Student: The target is glutaredoxin: MKQALVYSNGSQECERAKMVLEACGQEVREFLLGADFSDRQFRAEFGSEAEYPQVAIGLNHRGTLKETLKFMSDTGMFV

The starting binder is a nanobody: DVQLQASGGGSVQAGGSLRLSCVASQNIDDMYVAGWYRQVPGSQRERVALIVEDIALYAGSVEGRFTISRDNAKNSIYLQMNNLKPEDSAVYYCRALNGNSYWGQGTQVTVSS

Co-folded model of the target and the binder:
């Protein structure tokens, strides 16, 4: 089972993303803005225009929740 | 409190089709995940299909044969099951999630050779 890493600013949208990923069978680890990373680090990783949340799965996927769901569908990660 | 009522199960021969329906007792617009699960006696309940907004996800064993959909105007979640196989026999449960998780009471699907 791969871990989904959620980069969160603590908003309701970020909490919803965690619950969606857990419902899809992913183990979720949350990184919180301020506690675990800075906005500068977030922008360096995901781009200057990125919005919260962003999700990483292994080395091969980084993106929005919607992009992550499409990645999971395309690669057969849903079990 | 939201109550889900699953229906549409029954007995069919292999190769047949069934359409499952799940009707909610109230509006489901805030249900950000809806889905179908199934369970055979002695096994864990397994995920069959989920829909998140307009993105559908399927277990590999049913992909290409089953289609999940939802109709928020009718407070309903559907599972179209085509080309049914004996291994699809199970009790099917619908689920909706909005921070709380709600489950239907199940509908039996039995596929015979």
């Amino acid at each position: 089972m791969k871990q989904a890493l959620v980069y969160s600013n603590g908003s309701q949208e970020c909490e919803r993303a965690k619950m969606v990923l857990e419902a899809c069978g992913q183990e979720v680890r949350e990184f919180l803005l301020g506690a675990d990373f800075s906005d500068r680090q977030f922008r360096a990783e995901f781009g200057s225009e990125a919005e919260y949340p962003q999700v990483a799965i292994g080395l091969n996927h980084r993106g929005t929740l919607k992009e992550t769901l499409k990645f999971m569908s395309d690669t057969g990660m849903f079990v | 409190d939201v109550q889900l009522q699953a229906s549409g199960g029954g007995s069919v021969q292999a190769g047949g089709s069934l359409r499952l329906s799940c009707v909610a007792s109230q509006n489901i617009d805030d249900m950000y995940v809806a889905g179908w699960y199934r369970q055979v006696p002695g096994s864990q309940r397994e995920r069959v299909a989920l829909i998140v907004e307009d993105i559908a996800l399927y277990a590999g064993s049913v992909e290409g044969r089953f289609t999940i959909s939802r109709d928020n105007a009718k407070n309903s979640i559907y599972l179209q099951m085509n080309n049914l196989k004996p291994e699809d026999s199970a009790v099917y449960y619908c689920r909706a999630l909005n921070g709380n998780s709600y489950w239907g009471q199940g509908t039996q699907v039995t596929v015979s050779s």

How does it sit?

Tutor: Against a largely helical, hydrophobic patch. Numbering each chain sequentially, the binder's CDR1 residues Tyr32 and Val33 cover target Arg16, Met19, Val20 and Ala23, and CDR3's Leu97 touches Met19. In CDR2, Leu50, Val52, Ile55 and Leu57 span target Val20, Ala23, Cys24, the helix from Lys66 to Ser73, and Phe78. Framework Arg47 hydrogen-bonds to the backbone of target Val79. All structures and outcomes here are computed predictions, untested by experiment.

Student: Would mutating the binder's aspartate 54 to glutamine make it bind better or worse?

Tutor: Worse, by prediction. Asp54 grazes target Lys66, while Gln54 makes no lasting contact. Removing a negative charge near that lysine may cost some attraction.

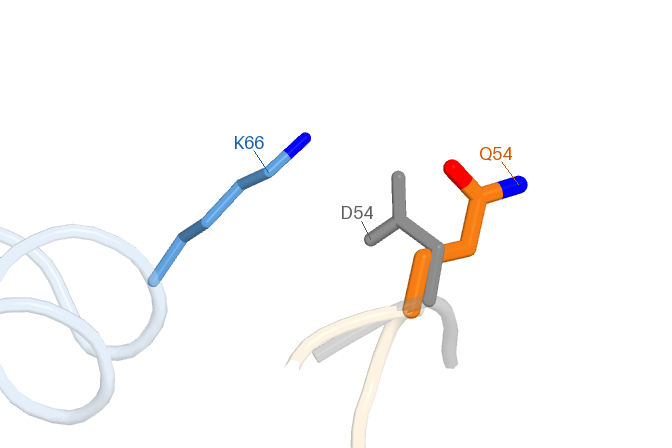
Aspartate 54 to glutamine near target Lys66, with the old side chain gray, the new one orange and target residues blue. The close-ups each come from a single predicted structure, whose polar contacts are dashed; the text counts only contacts that most of the models share.

Student: How does leucine 50 to tyrosine change binding?

Tutor: It sharply erodes predicted binding. Leu50 lies against target Ala23, Cys24 and Phe78, and with tyrosine no reliable pose emerges. The larger, more polar ring probably does not fit there.

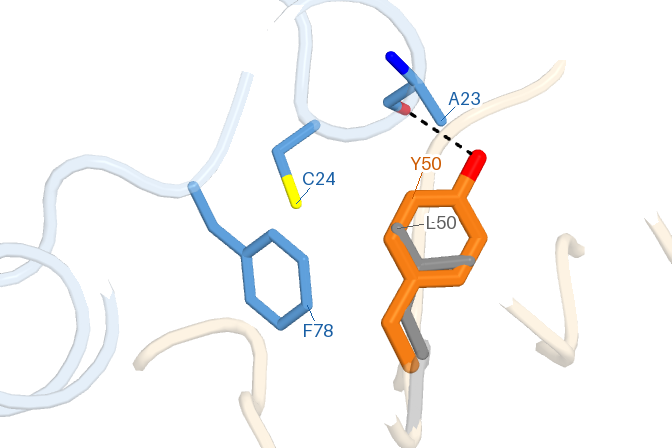
Leucine 50 to tyrosine, with target Ala23, Cys24 and Phe78.

Student: Does isoleucine 55 to tyrosine reduce affinity?

Tutor: No, it raises predicted affinity, and this variant becomes the running best. Ile55 touches target Lys66, Leu69 and Lys70; Tyr55 trades Lys66 for Ser73. A broad ring with a polar tip plausibly suits this partly polar helix face. The binder's Ala59 also gains contact with target Phe78.

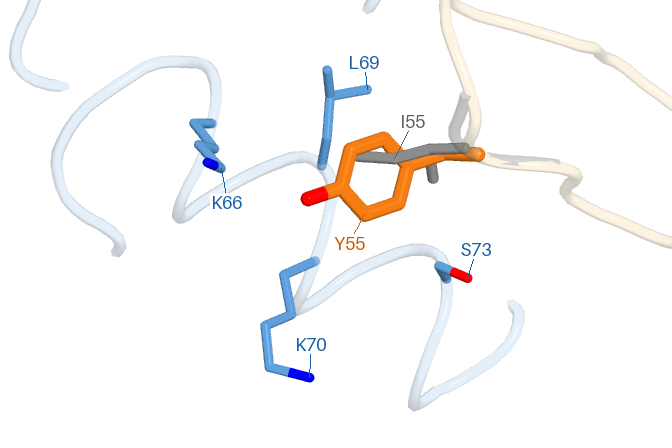
Isoleucine 55 to tyrosine, with target Lys66, Leu69, Lys70 and Ser73.

Student: What do tyrosine 32 to leucine, glutamate 53 to aspartate and leucine 57 to phenylalanine together do to affinity?

Tutor: They greatly reduce predicted affinity. Beforehand, Tyr32 meets target Arg16, Val20 and Leu65, Leu57 meets Met72, Ser73 and Phe78, and Glu53 has no stable partner. The variant has no dependable pose, and the three effects cannot be separated.

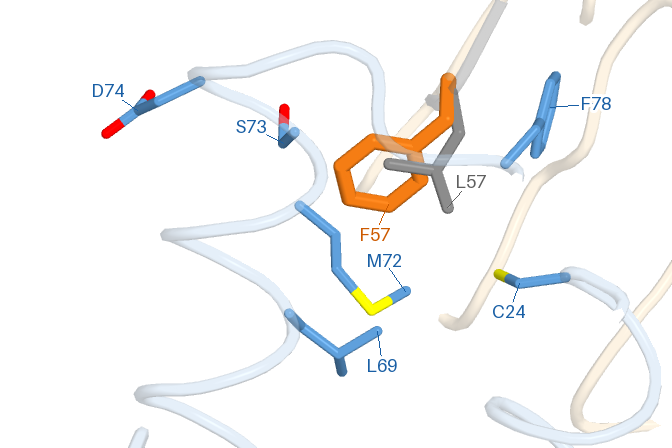
Leucine 57 to phenylalanine, laid onto the earlier pose, with target Cys24, Leu69, Met72, Ser73 and Phe78.

Student: Would just tyrosine 32 to leucine and glutamate 53 to aspartate disrupt binding?

Tutor: Yes, modelled binding is badly disrupted, again without a trustworthy pose. So the loss does not require Phe57; these two mutations suffice.

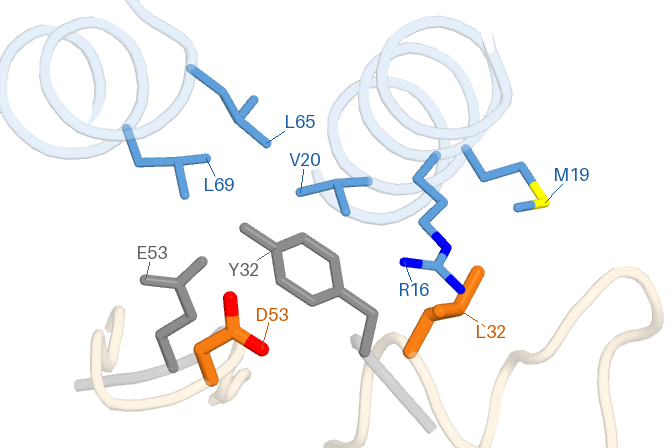
Tyrosine 32 to leucine and glutamate 53 to aspartate, with target Arg16, Val20 and Leu65.

Student: Would alanine 59 to tyrosine with leucine 97 to arginine bind better or worse than the running best?

Tutor: Far worse, in the prediction. The binder shifts: position 59 exchanges target Phe78 for a hydrogen bond to Ser73, and position 97 leaves Met19 for Phe78. Replacing a hydrophobic neighbour of methionine with a charge may drive the move, though either mutation could contribute.

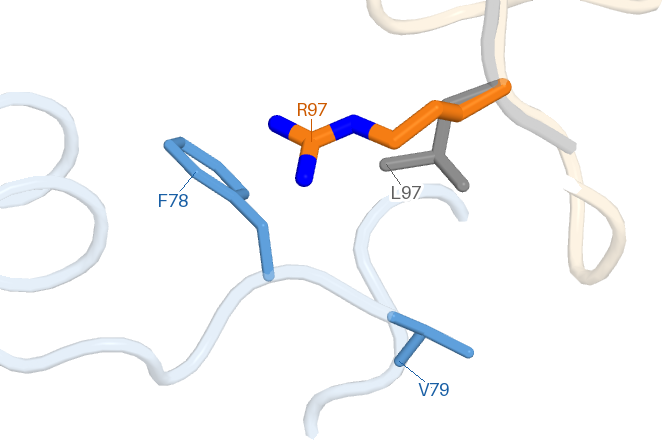
Leucine 97 to arginine, with the old binder laid onto the new pose, near target Phe78 and Val79.

Student: How does glutamate 53 to aspartate alone change binding?

Tutor: It erodes predicted binding severely. Glu53 has no steady contact and Asp53 only brushes target Arg16, so the contacts do not explain it. Still, this one shortening could account for both earlier losses involving it.

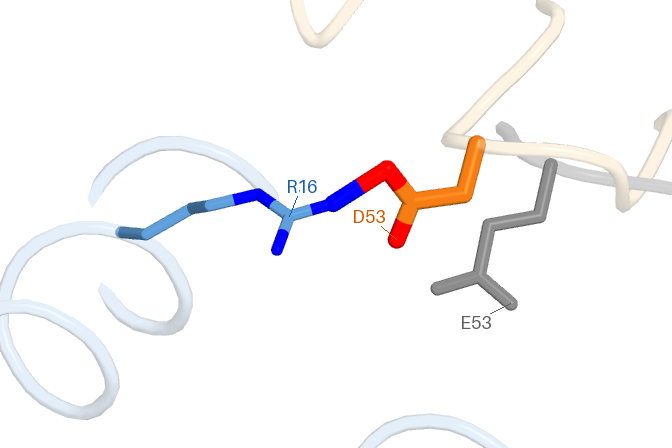
Glutamate 53 to aspartate, with target Arg16.

Student: Do valine 52 to alanine, leucine 57 to phenylalanine and alanine 59 to tyrosine reduce affinity?

Tutor: No, computed affinity rises, giving a new running best. Ala52 loosens contact with target Val20 and Leu69, but Phe57 adds Cys24 and Leu69 to Met72, Ser73 and Phe78. Tyr59 keeps Phe78, and both packs against Cys24 and hydrogen-bonds to its backbone. The binder's Glu53 also forms a salt bridge with target Lys66. The rings seem to cover the hydrophobic patch more fully, though the gain belongs to the trio.

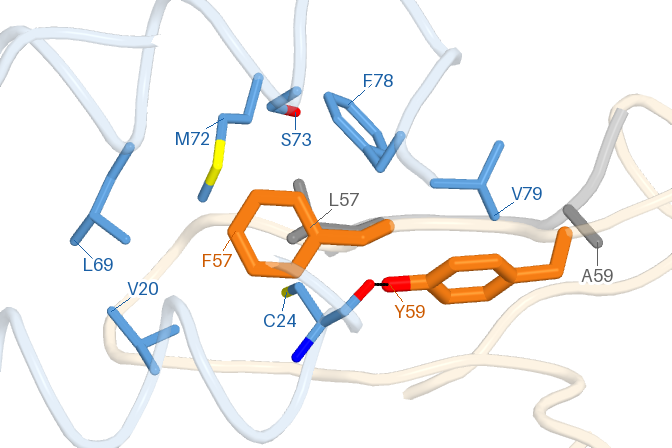
Leucine 57 to phenylalanine and alanine 59 to tyrosine, with target Cys24, Leu69, Met72, Ser73 and Phe78.

Student: What does leucine 97 to valine do to affinity?

Tutor: It leaves predicted affinity about the same, so Leu97 stays. Both touch target Met19, suggesting that a smaller hydrophobic side chain suffices. The Glu53 salt bridge disappears without evident net cost.

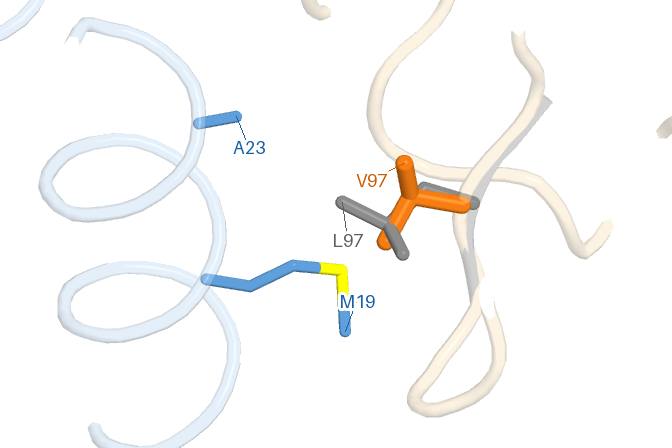
Leucine 97 to valine, with target Met19 and Ala23.

Student: Would tyrosine 32 to threonine with tyrosine 59 to leucine disrupt binding?

Tutor: Yes, predicted binding falls steeply. Position 32 swaps target Arg16 for Val20, while Leu59 loses Cys24 and scarcely reaches Phe78. Leucine has no hydroxyl to maintain the hydrogen bond, which may be part of the cost.

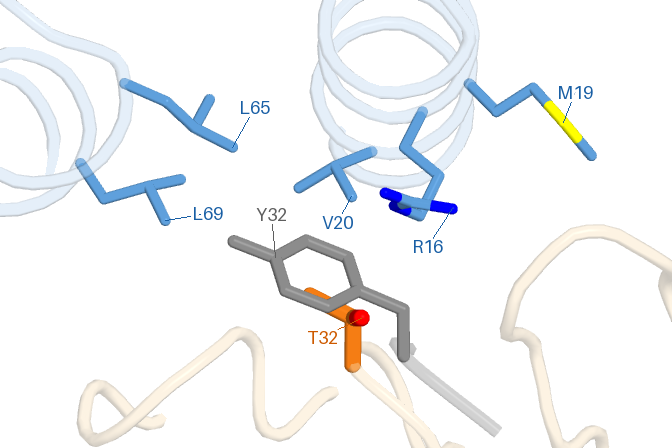
Tyrosine 32 to threonine, with target Arg16, Met19 and Val20.

Student: Would alanine 34 to leucine, tyrosine 55 to isoleucine and tyrosine 59 to alanine bind better or worse?

Tutor: Much worse, as modelled. Position 34 has no regular target contact either way. Ile55 keeps only target Leu69, dropping Lys70 and Ser73, and Ala59 just skims Phe78. Removing both rings probably leaves too little surface covered.

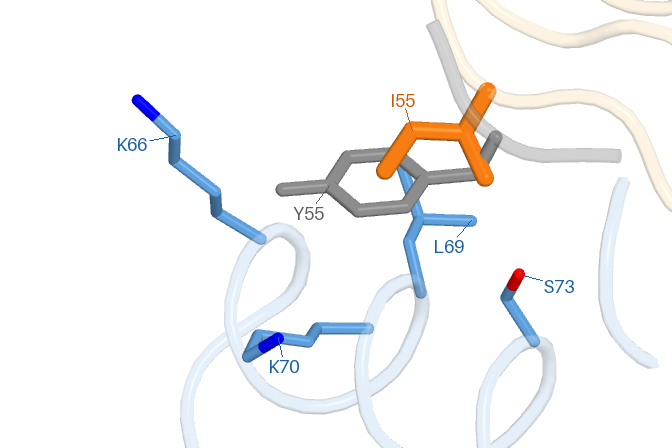
Tyrosine 55 to isoleucine, with target Lys66, Leu69, Lys70 and Ser73.

Student: How does leucine 97 to arginine by itself change binding?

Tutor: It strongly erodes expected binding. Arg97 moves from target Met19 to Ala23, and the binder's Val33 loses Met19 too. Since valine is tolerated at 97, this spot appears to prefer a compact nonpolar group to a long charged one.

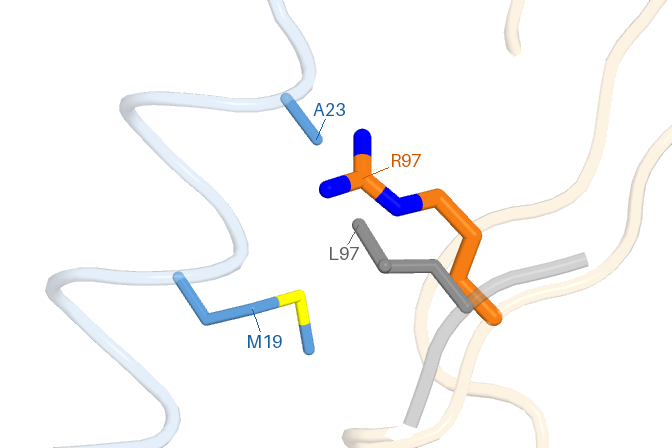
Leucine 97 to arginine, with target Met19 and Ala23.

Student: Do tyrosine 32 to leucine and alanine 34 to isoleucine reduce affinity?

Tutor: No, they raise predicted affinity and become part of the running best. Leu32 keeps target Arg16 and adds hydrophobic Val20. Ile34 makes no steady contact, so any effect is presumably indirect. The binder's Arg47 gains a hydrogen bond to the backbone of target Glu22 and contact with Gly25, while Leu50 lets go of Ala23 and Cys24. Neither mutation can take sole credit.

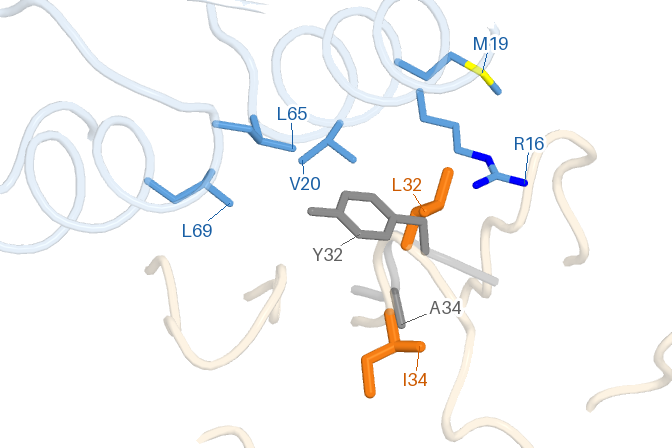
Tyrosine 32 to leucine and alanine 34 to isoleucine, with target Arg16, Met19 and Val20.

Student: What do aspartate 54 to serine and tyrosine 59 to leucine do to affinity?

Tutor: They cut predicted affinity heavily. Neither residue at 54 holds a contact, but Leu59 gives up target Cys24 and most contact with Phe78. Arg47 also loses its hydrogen bonds to the backbone of target Glu22 and Ala23, hinting that Tyr59 helps seat it.

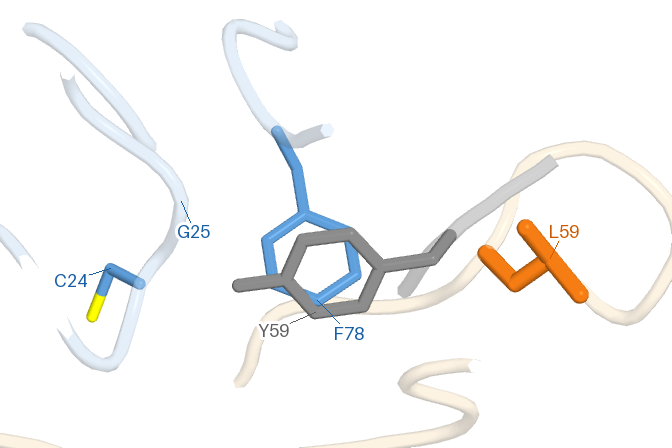
Tyrosine 59 to leucine, with target Cys24, Gly25 and Phe78.

Student: Would valine 33 to phenylalanine, alanine 52 to proline and phenylalanine 57 to leucine disrupt binding?

Tutor: Yes, drastically, according to the prediction, and no credible pose remains. Val33 ordinarily sits against target Val20 and Ala23, where a ring may be too bulky. Proline could distort CDR2 beside target Leu69, and leucine offers less surface than Phe57. Any of these might matter.

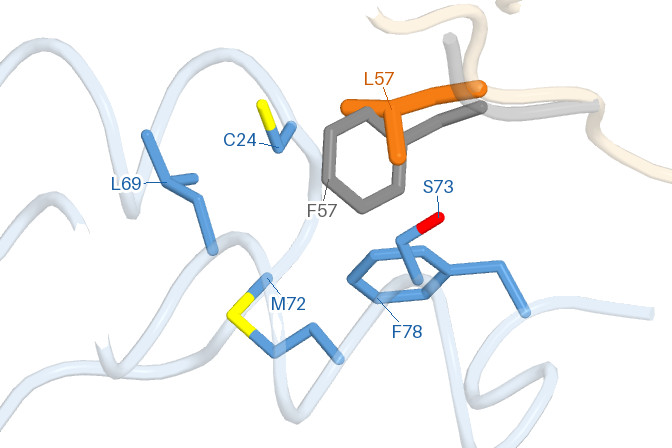
Phenylalanine 57 to leucine, laid onto the earlier pose, with target Cys24, Leu69, Met72, Ser73 and Phe78.

Student: Would valine 33 to isoleucine, tyrosine 55 to histidine and tyrosine 59 to lysine bind better or worse?

Tutor: Far worse, as computed, and the pose shifts. Ile33 keeps target Val20 but loses Ala23. His55 hydrogen-bonds to Lys66, abandoning Leu69, Lys70 and Ser73, and Lys59 finds no lasting partner. One new polar bond apparently cannot repay so much lost packing.

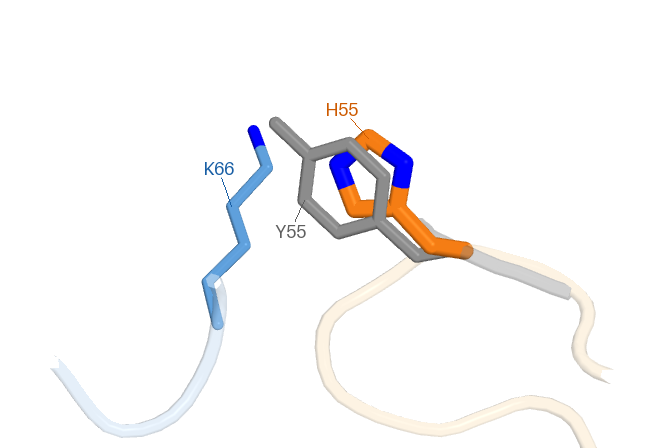
Tyrosine 55 to histidine, with the old binder laid onto the new pose, near target Lys66.

Student: How do valine 33 to tyrosine and tyrosine 59 to histidine change binding?

Tutor: They erode predicted binding greatly. The binder docks differently, with Tyr33 leaving target Val20 and Ala23 for Cys24, Phe78 and the Val79 backbone, and His59 making no stable contact. That is consistent with limited room at 33, though the mutation at 59 could also be responsible.

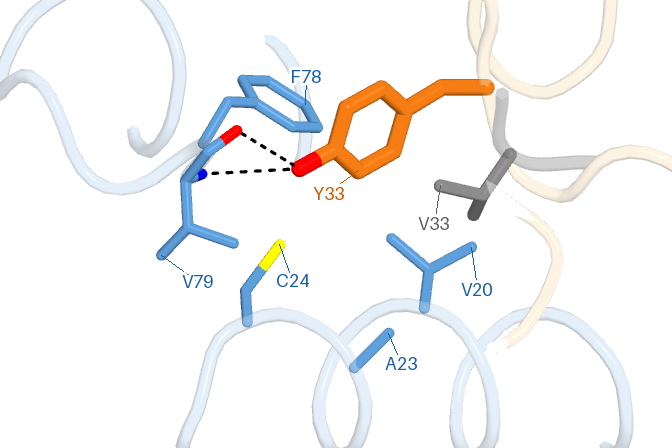
Valine 33 to tyrosine, with target Val20, Ala23, Cys24, Phe78 and Val79.

Student: Do tyrosine 55 to phenylalanine and tyrosine 59 to arginine reduce affinity?

Tutor: Yes, modelled affinity drops. Phe55 retains target Leu69 and Lys70 but, lacking the hydroxyl, misses Ser73. Arg59 loses Cys24 and only grazes Phe78, and Arg47's bonds to target Glu22 and Ala23 vanish. Both tyrosines may contribute through their tips as well as their rings.

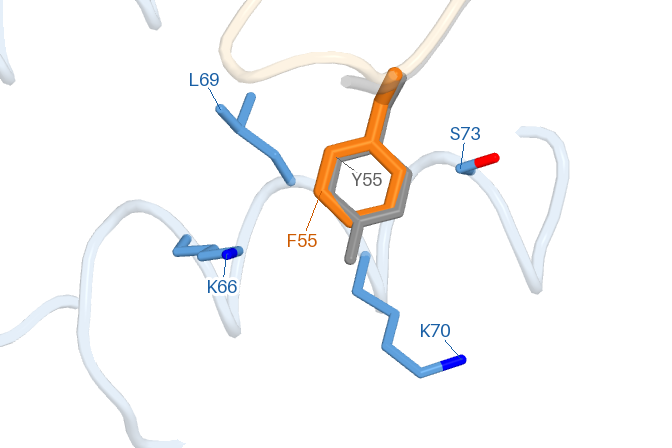
Tyrosine 55 to phenylalanine, with target Lys66, Leu69, Lys70 and Ser73.

Student: What do leucine 32 to phenylalanine, phenylalanine 57 to leucine and tyrosine 59 to alanine do to affinity?

Tutor: They lower predicted affinity by a wide margin. Phe32 adds target Met19, but Leu57 loses Leu69, Ala59 loses Cys24, and Arg47 again sheds those two hydrogen bonds. Extra CDR1 contact seemingly cannot replace the CDR2 rings.

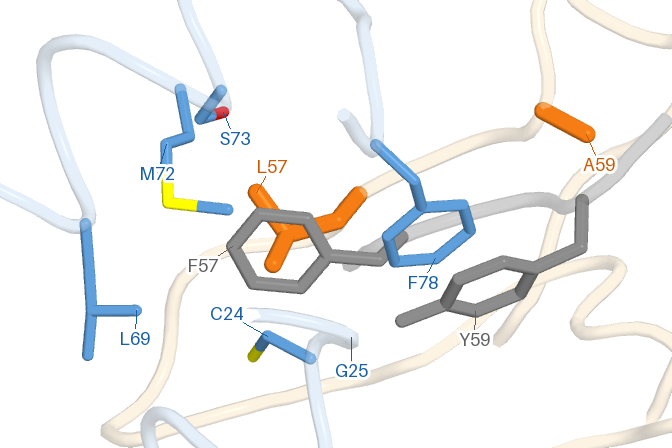
Phenylalanine 57 to leucine and tyrosine 59 to alanine, with target Cys24, Leu69, Met72, Ser73 and Phe78.

Student: Which design is best overall?

Tutor: The one carrying Leu32, Ile34, Ala52, Tyr55, Phe57 and Tyr59, confidently modelled and predicted to bind far better than the start: DVQLQASGGGSVQAGGSLRLSCVASQNIDDMLVIGWYRQVPGSQRERVALIAEDYAFYYGSVEGRFTISRDNAKNSIYLQMNNLKPEDSAVYYCRALNGNSYWGQGTQVTVSS

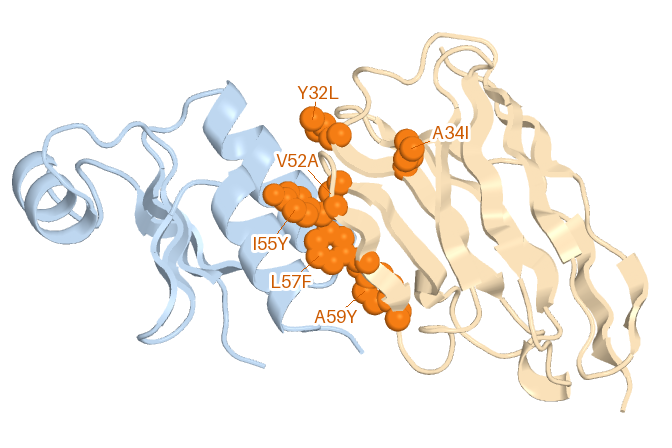
The final complex, with the target pale blue, the binder pale orange and side chains that differ from the start as orange spheres.

Student: What does this target want from a binder?

Tutor: The predictions favor three aromatic side chains in CDR2: Tyr55 along target Leu69, Lys70 and Ser73; Phe57 across Cys24, Leu69, Met72, Ser73 and Phe78; and Tyr59 against Phe78, hydrogen-bonded to the Cys24 backbone. They favor modest aliphatic residues nearby, with Leu32 and Val33 over target Arg16, Val20 and Ala23, Ala52 at Leu69, and leucine or valine at 97. The binder's Arg47 supplies hydrogen bonds to the backbone of target Glu22 and Ala23.

They disfavor tyrosine at 50, aspartate at 53, glutamine at 54 and arginine at 97, each harmful alone. Rings at 33 and replacements for Tyr59 also look best avoided, though that evidence comes only from combined mutations.